Scientist: The target is TsaE, a tRNA threonylcarbamoyladenosine biosynthesis protein from a Thermoleophilia bacterium: MDAAHGSMTLRTLDETAMLGRALAEVLARGDLVLLRGEVGAGKTTLVRAVARGLGIADPIVSPTYLLAQRYQGRHPLLHIDAYRLSGADDEELGLLLDDAPDAVTMVEWPDALSAGLPPAQMAITIEILDSRERLLRFTSRPSRLTDLERHLGDLRDRYVHAAAERGGDT

The starting minibinder is: MTVDWDEALRRAEGDEQLQLDLLTARMYAEDVRRGELPPEKAIPLDSAEKLYGRLAERFPEYAPFFRGMIEVFRRLDEEKRAAQ

In silico complex, binder last:
């Protein structure tokens, strides 16, 4: 059970969008991602960004009433919000997770679950630093963090170059 | 026709999902401009139709561009199906 740790800060929705696209490139069917953070930390915003990176055009809303929502993209996305789960929901969650091998699964509030989850591919904790800035802490297998950093770097280079070309010294 | 992405994003202030739609569309537009959008990275065609249809409704002055992007994804979908 080897894990690597990483961190980054996000200040703009543009940065979140690039992270979501990079995550969509490194996550695969069967991957479980755990999202921790207080209310308003940006967990659902990150799910939206990943969904867009997976090519999901549907509006992403919290599945609080329904426990979970499934979306179709390059990979299916299963979005679970465990905040309101009770012990009575364990059987329903078991059925949903039977589909997890065919989906990228993102779980908000994972510590609310009474039953253990399968090993997660990645866990992300979002800390509020101030009104605009978030600190994200990653725990993942080392190869996934390396891949994530590479894809994010490529996106930053691509996006920064395009902006510089349009706003350059001409 | 090009999209003034900064102006469109200003008009989308307060609508996070629309802002993410625009940012996603801008990234795909850059991918197409660079010739770097292979079939395996293309989103499903019905998703492209929803995304760009919604953007064309909200930004009618850019509708030809967004419909053109649907045709790009249609061609990529045909390539993907032919390779299977």
């Amino acid at each position: 059970m080897d894990a690597a740790h990483g961190s980054m800060t996000l200040r703009t929705l543009d940065e979140t969008a690039m992270l979501g696209r990079a995550l969509a490139e490194v996550l695969a069917r069967g991957d479980l991602v755990l999202l921790r953070g207080e209310v308003g930390a940006g967990k659902t915003t990150l799910v939206r960004a990943v969904a867009r990176g997976l090519g999901i055009a549907d509006p992403i809303v919290s599945p609080t009433y329904l426990l979970a929502q499934r979306y179709q993209g390059r990979h299916p996305l299963l979005h679970i919000d465990a905040y309101r789960l009770s012990g009575a929901d364990d059987e329903e969650l078991g059925l949903l997770l039977d589909d997890a091998p065919d989906a990228v699964t993102m779980v908000e509030w994972p510590d609310a679950l009474s039953a253990g989850l399968p090993p997660a591919q990645m866990a992300i904790t979002i800390e509020i630093l101030d009104s605009r800035e978030r600190l994200l802490r990653f725990t993942s297998r080392p190869s996934r963090l390396t891949d994530l950093e590479r894809h994010l770097g490529d996106l930053r280079d691509r996006y920064v170059h395009a902006a510089a070309e349009r706003g350059g010294d001409t | 026709m090009t999209v003034d992405w900064d102006e469109a994003l200003r008009r989308a202030e307060g609508d996070e999902q629309l802002q993410l739609d625009l940012l996603t569309a801008r990234m795909y537009a850059e991918d197409v401009r660079r010739g770097e959008l292979p079939p395996e990275k293309a989103i499903p065609l019905d998703s492209a139709e929803k995304l760009y249809g919604r953007l064309a409704e909200r930004f009618p002055e850019y509708a030809p561009f967004f419909r053109g992007m649907i045709e790009v994804f249609r061609r990529l979908d045909e390539e993907k199906r032919a390779a299977q």

Colleague: All structures and binding effects here are computed predictions, not measurements.

Scientist: Take p.Glu30Ser. Binder Glu30, in helix 2, only grazes target Ala162 and Arg166. Is the mutant predicted to bind worse than its parent, the starting design?

Colleague: Yes, far worse, so the parent stays. The mutant has no reliable modelled pose. Glutamate may complement the nearby target arginines, but such faint contacts don't explain so large a loss.

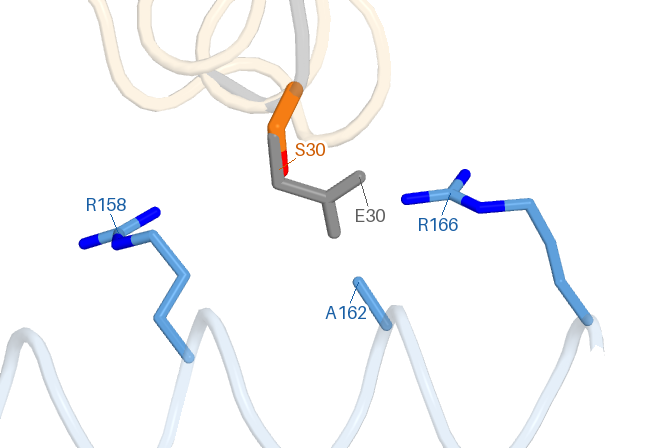
The p.Glu30Ser mutant is overlaid on the parent's pose near target Arg158, Ala162 and Arg166, with the old side chain gray, the new one orange and target residues blue. Throughout, dashed lines are the polar contacts of just the one model drawn; the text goes by what most predictions agree on, which may be fewer bonds.

Scientist: In p.Leu20Ile, the original helix 2 leucine rests against target Leu13, Ala17 and Arg48. Is the predicted binding stronger or weaker?

Colleague: Stronger, and this becomes the parent. Isoleucine keeps target Leu13 and Arg48 and exchanges Ala17 for Arg52. Its earlier branching may fit the nonpolar stems of those arginines better in this background.

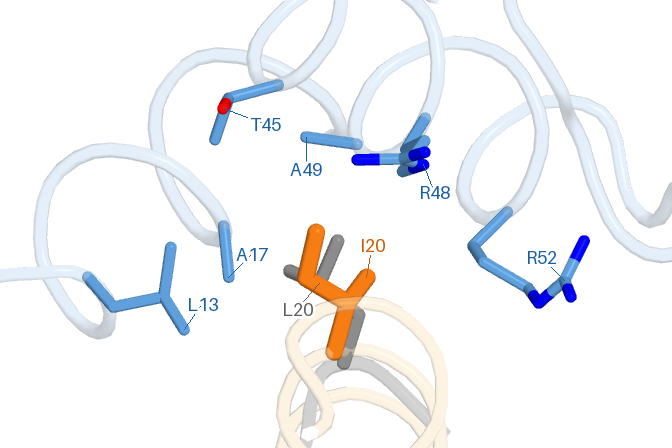
The p.Leu20Ile site is shown with target Leu13, Ala17, Arg48 and Arg52.

Scientist: Consider p.Asp21His + p.Arg54Phe. Binder Asp21 forms a salt bridge with target Arg52. Binder Arg54, in helix 3, lies near that same positive charge and hydrogen-bonds to the target's Ala57 backbone. Do these mutations compromise predicted recognition?

Colleague: Yes, severely, and both are dropped. No convincing pose emerges. Losing the salt bridge and hydrogen bond probably outweighs any relief from repulsion, though the mutations can't be judged separately.

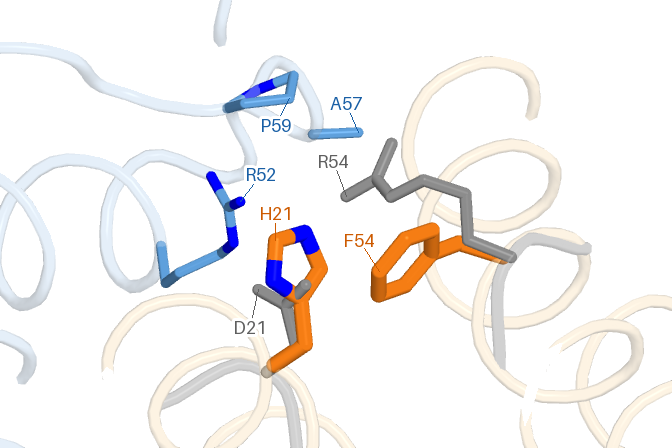
The p.Asp21His + p.Arg54Phe mutant is overlaid on the parent's pose beside target Arg52, Ala57 and Pro59.

Scientist: What about p.Thr2Asn + p.Gln17Asp + p.Ile20Leu + p.Met27Phe? Binder Thr2 has no lasting target contact. Gln17 hydrogen-bonds to target Arg48 and the Ile60 backbone and touches Pro59. Binder Ile20 meets target Leu13, Arg48 and Arg52, while Met27 meets target Ala17, Arg21 and Tyr159. Is predicted binding worse?

Colleague: No, it's better, and the whole set enters the parent. Binder Asp17 forms salt bridges with target Arg48 and Arg52, and Phe27 adds target Met18 to methionine's partners. The restored Leu20 lets go of target Arg52, and Asn2 stays off the interface. Charge pairing and broader nonpolar contact could both help, but neither is tested alone.

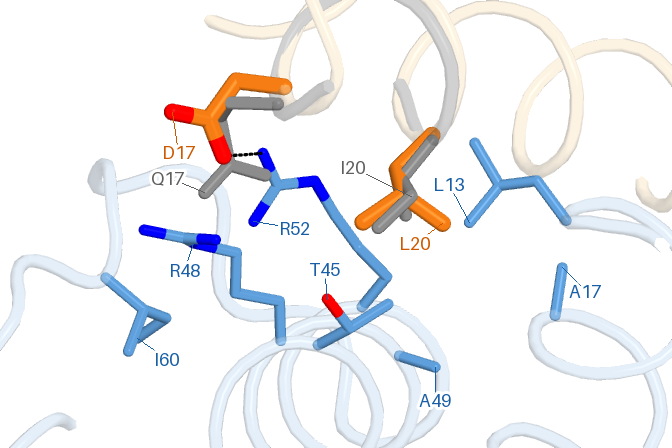
The p.Ile20Leu and p.Gln17Asp sites are shown with target Leu13, Arg48, Arg52 and Ile60.

Scientist: In p.Ala8Leu + p.Ile43Met, binder Ala8 sits in helix 1 without a steady target partner, and loop residue Ile43 lies against target Gly55. Should we expect a stronger binder or a weaker one?

Colleague: A stronger one, so both carry forward. Leu8 remains off the interface and Met43 still meets target Gly55. Binder Lys41 now touches target Glu25, and binder Pro44 reaches target Gly55 and Gly73. The loop may settle more snugly, through either mutation or both.

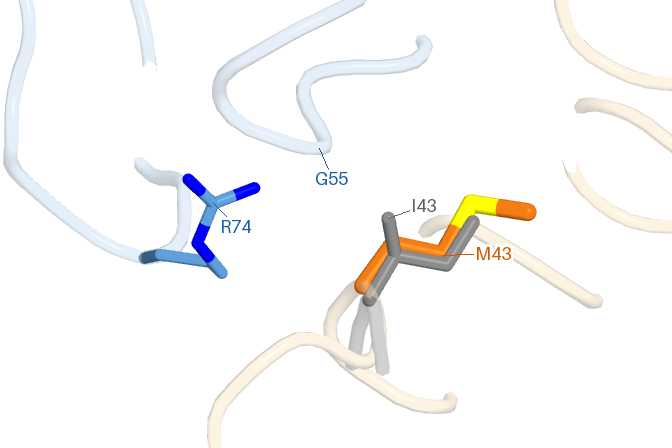
The p.Ile43Met site is shown with target Gly55 and Arg74.

Scientist: Does p.Asp21Ser, at the binder aspartate paired with target Arg52, compromise predicted recognition?

Colleague: Yes, greatly, and the parent stands. Serine hardly reaches target Arg52. Although binder Leu20 gains target Ala17, the salt bridges from binder Asp17 to target Arg48 and binder Arg26 to target Asp14 disappear. This single mutation suggests that the negative charge helps seat the whole helix.

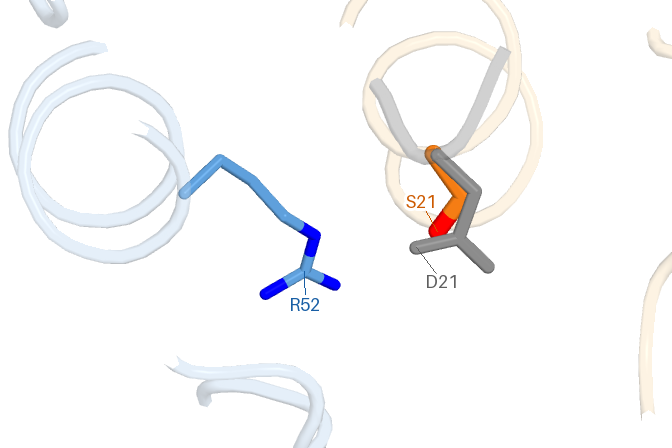
The p.Asp21Ser site is shown with target Arg52.

Scientist: In p.Glu40Leu, the binder's loop glutamate only brushes target Arg74. Is the mutant predicted to bind worse?

Colleague: Yes, worse, so it isn't kept. Leucine makes equally faint contact, leaving the loss unexplained. Perhaps glutamate offers longer-range attraction or better suits an exposed loop.

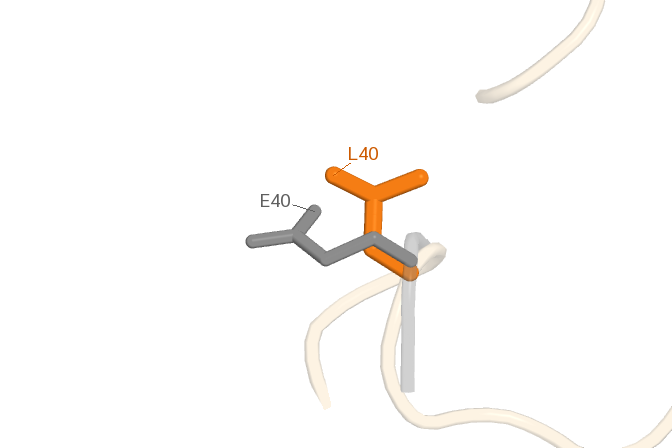
The p.Glu40Leu site is shown, with no target residue close enough to draw.

Scientist: Take p.Leu20Tyr + p.Glu30Asp + p.Ala42Ile + p.Arg54Lys. Binder Leu20 contacts target Leu13 and Arg48, Glu30 leans on target Arg158, and Ala42 skims target Arg74. Binder Arg54 hydrogen-bonds to the target's Ala57 backbone. Is predicted binding stronger or weaker?

Colleague: Much weaker, and none is retained. Tyr20 adds target Ala17, Thr45 and Ala49, but binder Glu16 loses its packing against target Leu13 and Thr45, and binder Leu23 leaves target Asp14. Asp30 and Ile42 make only marginal contact, and Lys54 nothing steady. The large ring may displace its neighbors, though the other mutations could share the blame.

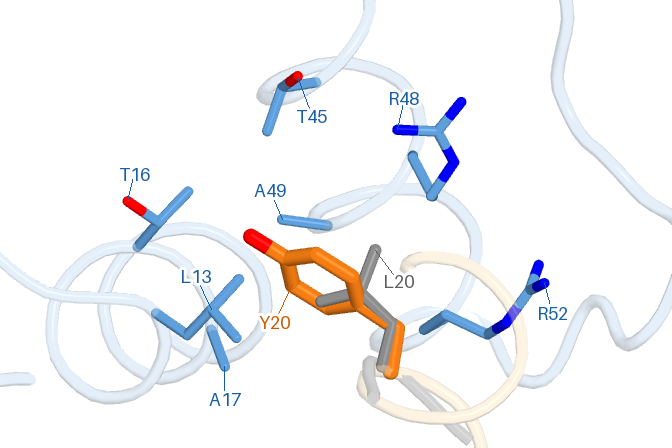
The p.Leu20Tyr site is shown with target Leu13, Ala17, Thr45, Arg48 and Ala49.

Scientist: For p.Tyr28Trp + p.Lys41Tyr, binder Tyr28 lightly touches target Arg21 and Gly55, while Lys41 forms a salt bridge with target Glu25. Is recognition expected to suffer?

Colleague: Yes, badly, so the parent remains. Trp28 just grazes target Arg21, and Tyr41 abandons target Glu25 for a faint touch on Arg74. Binder Phe27 also loses target Arg21 and its backbone hydrogen bond to Tyr159. New contacts from binder Arg26 and Glu30 apparently can't compensate, and the missing loop charge pair is one plausible cause.

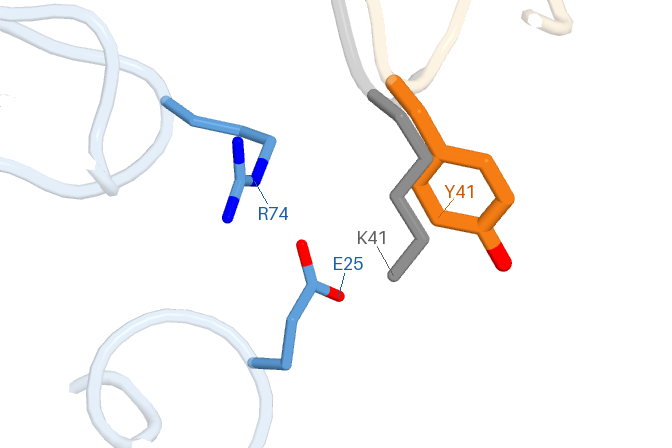
The p.Lys41Tyr site is shown with target Glu25 and Arg74.

Scientist: In p.Arg26His + p.Phe27Leu, binder Arg26 pairs with target Asp14 and rests on Tyr159. Binder Phe27 covers target Ala17, Met18, Arg21 and Tyr159. Is predicted binding worse?

Colleague: Yes, far worse, and neither is adopted. His26 keeps target Tyr159 and hydrogen-bonds to Arg166, but loses Asp14. Leu27 holds only target Arg21 and Tyr159. Histidine is short and mostly neutral, and leucine covers less surface, so both may contribute.

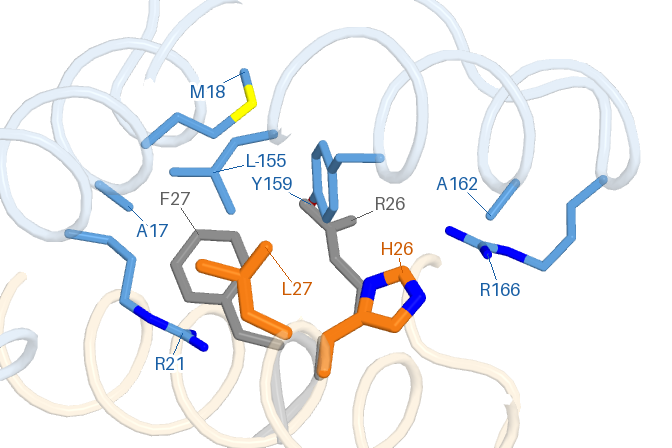
The p.Phe27Leu and p.Arg26His sites are shown with target Ala17, Met18, Arg21, Tyr159 and Arg166.

Scientist: Consider p.Glu16Asp + p.Glu30Asp + p.Arg33Tyr + p.Glu36Lys. Binder Glu16 touches target Leu13, hydrogen-bonds to Thr45 and pairs with Arg48. Binder Glu30 lies against target Arg158, Glu36 forms a salt bridge with it, and Arg33 has no stable partner. Does the prediction give a stronger binder or a weaker one?

Colleague: A weaker one, so the parent is unchanged. Asp16 retains only target Leu13, probably being too short for its polar partners. Asp30 gains a salt bridge to target Arg158, but Lys36 loses its own and Tyr33 finds nothing steady. The bridges to target Arg52 from binder Asp17 and to target Asp14 from binder Arg26 also go. No mutation's share is isolated.

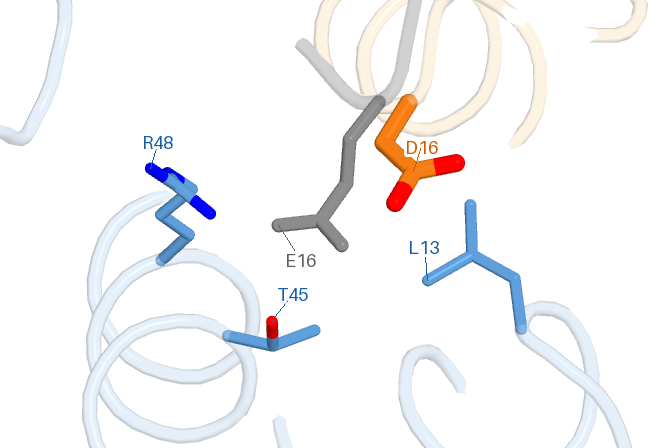
The p.Glu16Asp site is shown with target Leu13, Thr45 and Arg48.

Scientist: In p.Asp31Tyr + p.Ser47Leu, binder Asp31 bridges target Arg21 and Arg158, and Ser47, in helix 3, hydrogen-bonds to the target's Gly55 backbone. Is predicted recognition compromised?

Colleague: Yes, severely, and both are discarded. The mutant can't be placed with confidence. Tyrosine lacks the charge and leucine the hydroxyl for those interactions, so either could be responsible.

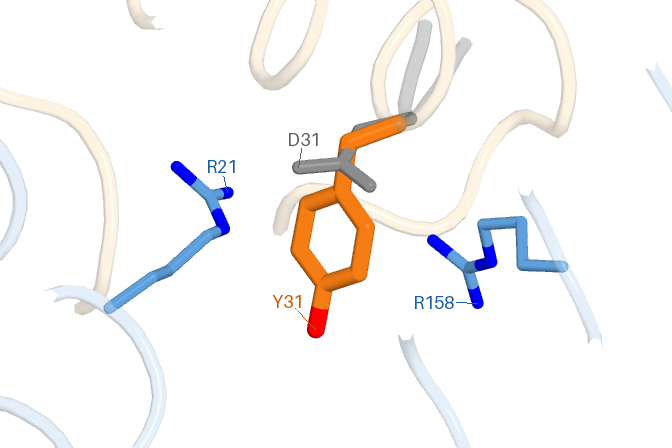
The p.Asp31Tyr mutation is overlaid on the parent's pose beside target Arg21 and Arg158.

Scientist: What of p.Asp6Glu + p.Leu20Ala + p.Phe27Trp + p.Ser47Ala? Binder Asp6 has no regular target partner, and Leu20 meets target Leu13 and Arg48. Binder Phe27 spans target Ala17, Met18, Arg21 and Tyr159, and Ser47 bonds to the target's Gly55 backbone. Is the mutant expected to bind worse?

Colleague: Yes, much worse, so the parent holds. Ala20 exchanges target Leu13 for Arg52, and Trp27 touches only target Arg21 and Arg52. Ala47 loses the hydrogen bond, while Glu6 stays clear. Binder Asp31 also releases target Arg158. Shrinking one nonpolar side chain while enlarging another may shift helix 2.

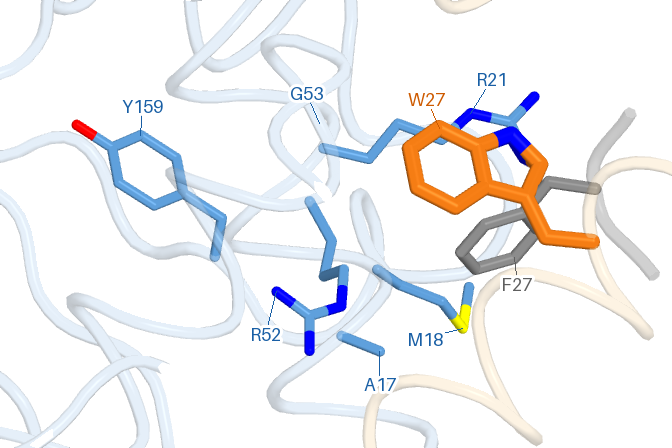
The p.Phe27Trp site is shown with target Ala17, Met18, Arg21, Arg52 and Tyr159.

Scientist: Take p.Arg26His + p.Phe27Gln, where binder Arg26 pairs with target Asp14 and Phe27 covers the patch around target Met18 and Tyr159. Is predicted binding stronger or weaker?

Colleague: Far weaker, and neither carries forward. His26 has no lasting contact, Gln27 keeps only target Arg21, and binder Asp17 and Asp31 lose their bridges to target Arg52 and Arg158, respectively. A polar amide probably suits this patch poorly, but His26 appears here as it does with Leu27 and could account for both losses.

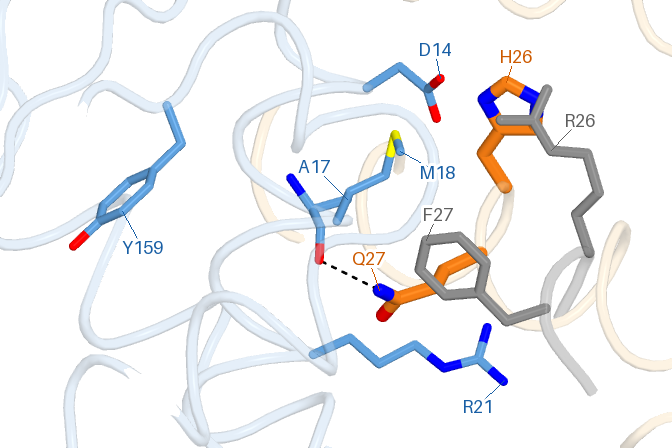
The p.Phe27Gln and p.Arg26His sites are shown with target Asp14, Met18, Arg21 and Tyr159.

Scientist: In p.Asp17Arg + p.Leu23Lys, binder Asp17 pairs with target Arg48 and Arg52, and Leu23 nestles against target Leu13, Asp14 and Ala17. Does predicted recognition suffer?

Colleague: Yes, drastically, so the parent stays. No dependable pose is found. Arginine would face like charges and lysine would bring charge into a largely nonpolar spot, and either might disrupt docking.

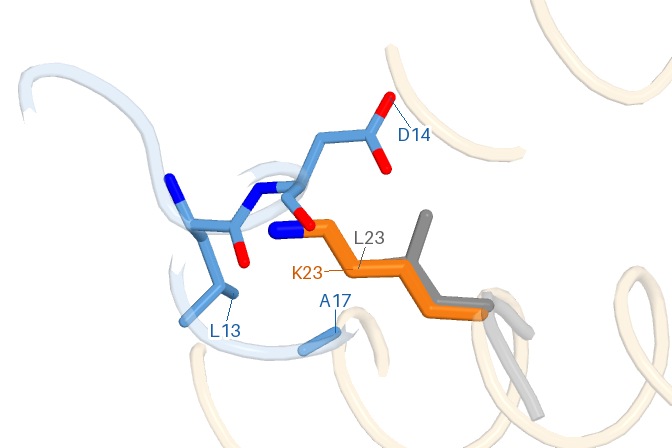
The p.Leu23Lys mutation is overlaid on the parent's pose beside target Leu13, Asp14 and Ala17.

Scientist: With p.Glu16His, the original binder glutamate engages target Leu13, Thr45 and Arg48. Is predicted binding worse?

Colleague: Yes, far worse, and it isn't kept. Histidine holds only target Leu13, and binder Asp17 loses its bridge to target Arg52. Since aspartate also misses target Thr45 and Arg48, this position seems to need both negative charge and reach.

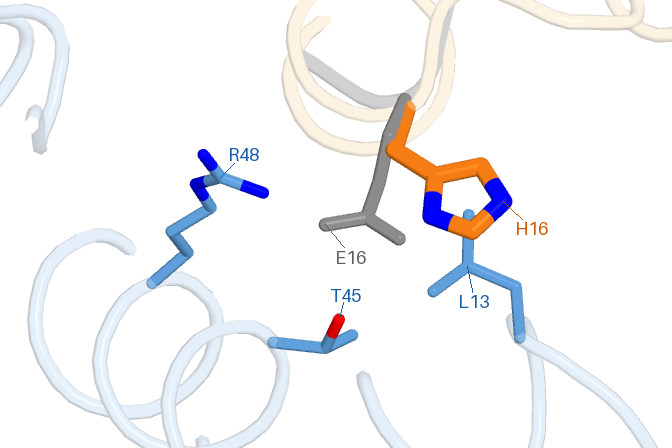
The p.Glu16His site is shown with target Leu13, Thr45 and Arg48.

Scientist: Consider p.Tyr28Arg + p.Lys41Leu + p.Met43Ile + p.Leu51Phe. Binder Tyr28 skims target Arg21 and Gly55, Lys41 pairs with target Glu25, Met43 meets target Gly55, and Leu51 brushes target Arg52 and Ala57. Is a stronger or weaker binder expected?

Colleague: A much weaker one, so all are dropped. Arg28 hydrogen-bonds to the target's Arg52 backbone, while Ile43 and Phe51 keep their predecessors' contacts. Leu41 loses target Glu25, binder Pro44 leaves target Gly55, and binder Arg26 leaves target Asp14. As with Tyr41, the missing loop salt bridge is a suspect, though never tested alone.

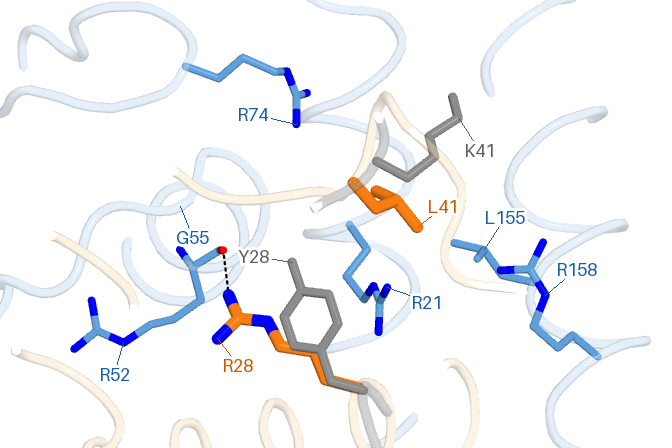
The p.Lys41Leu and p.Tyr28Arg sites are shown with the old binder overlaid on the new pose, near target Arg21, Arg52, Gly55 and Arg74.

Scientist: Which design is best overall?

Colleague: The one carrying p.Thr2Asn + p.Ala8Leu + p.Gln17Asp + p.Met27Phe + p.Ile43Met. It has a confidently modelled interface and is predicted to bind far better than the start: MNVDWDELLRRAEGDEDLQLDLLTARFYAEDVRRGELPPEKAMPLDSAEKLYGRLAERFPEYAPFFRGMIEVFRRLDEEKRAAQ

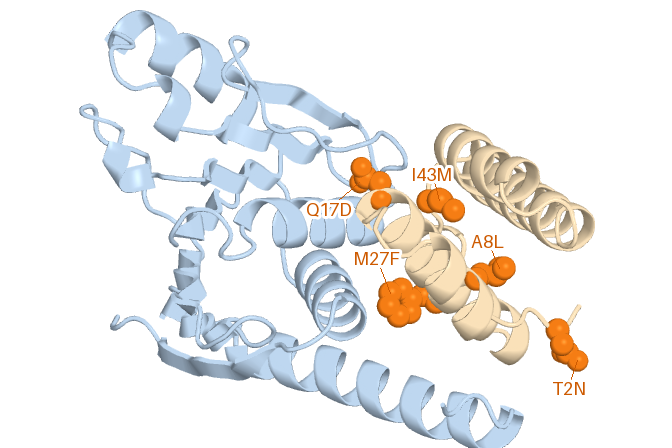
The final complex shows the target in pale blue, the binder in pale orange and side chains differing from the start as orange spheres.

Scientist: What does this target want from a binder?

Colleague: The predictions favor an acidic helix 2 facing the target's arginines: Glu16 for target Thr45 and Arg48, Asp17 for Arg48 and Arg52, Asp21 for Arg52, and Asp31 for Arg21 and Arg158. Single mutations support binder Glu16 and Asp21 most directly, along with the peripheral Glu30 and Glu40.

Between those charges, they favor leucine or isoleucine at binder position 20 and Leu23 against target Leu13, with Phe27 across the target's Met18 and Tyr159 patch. Binder Arg26 and Lys41 complement target Asp14 and Glu25, while Met43, Pro44 and Ser47 hold the target's Gly55 loop. Much of that evidence comes from combined mutations.

The predictions argue against removing or reversing the paired charges, shortening Glu16, or putting charged, much smaller or much bulkier side chains into the nonpolar center.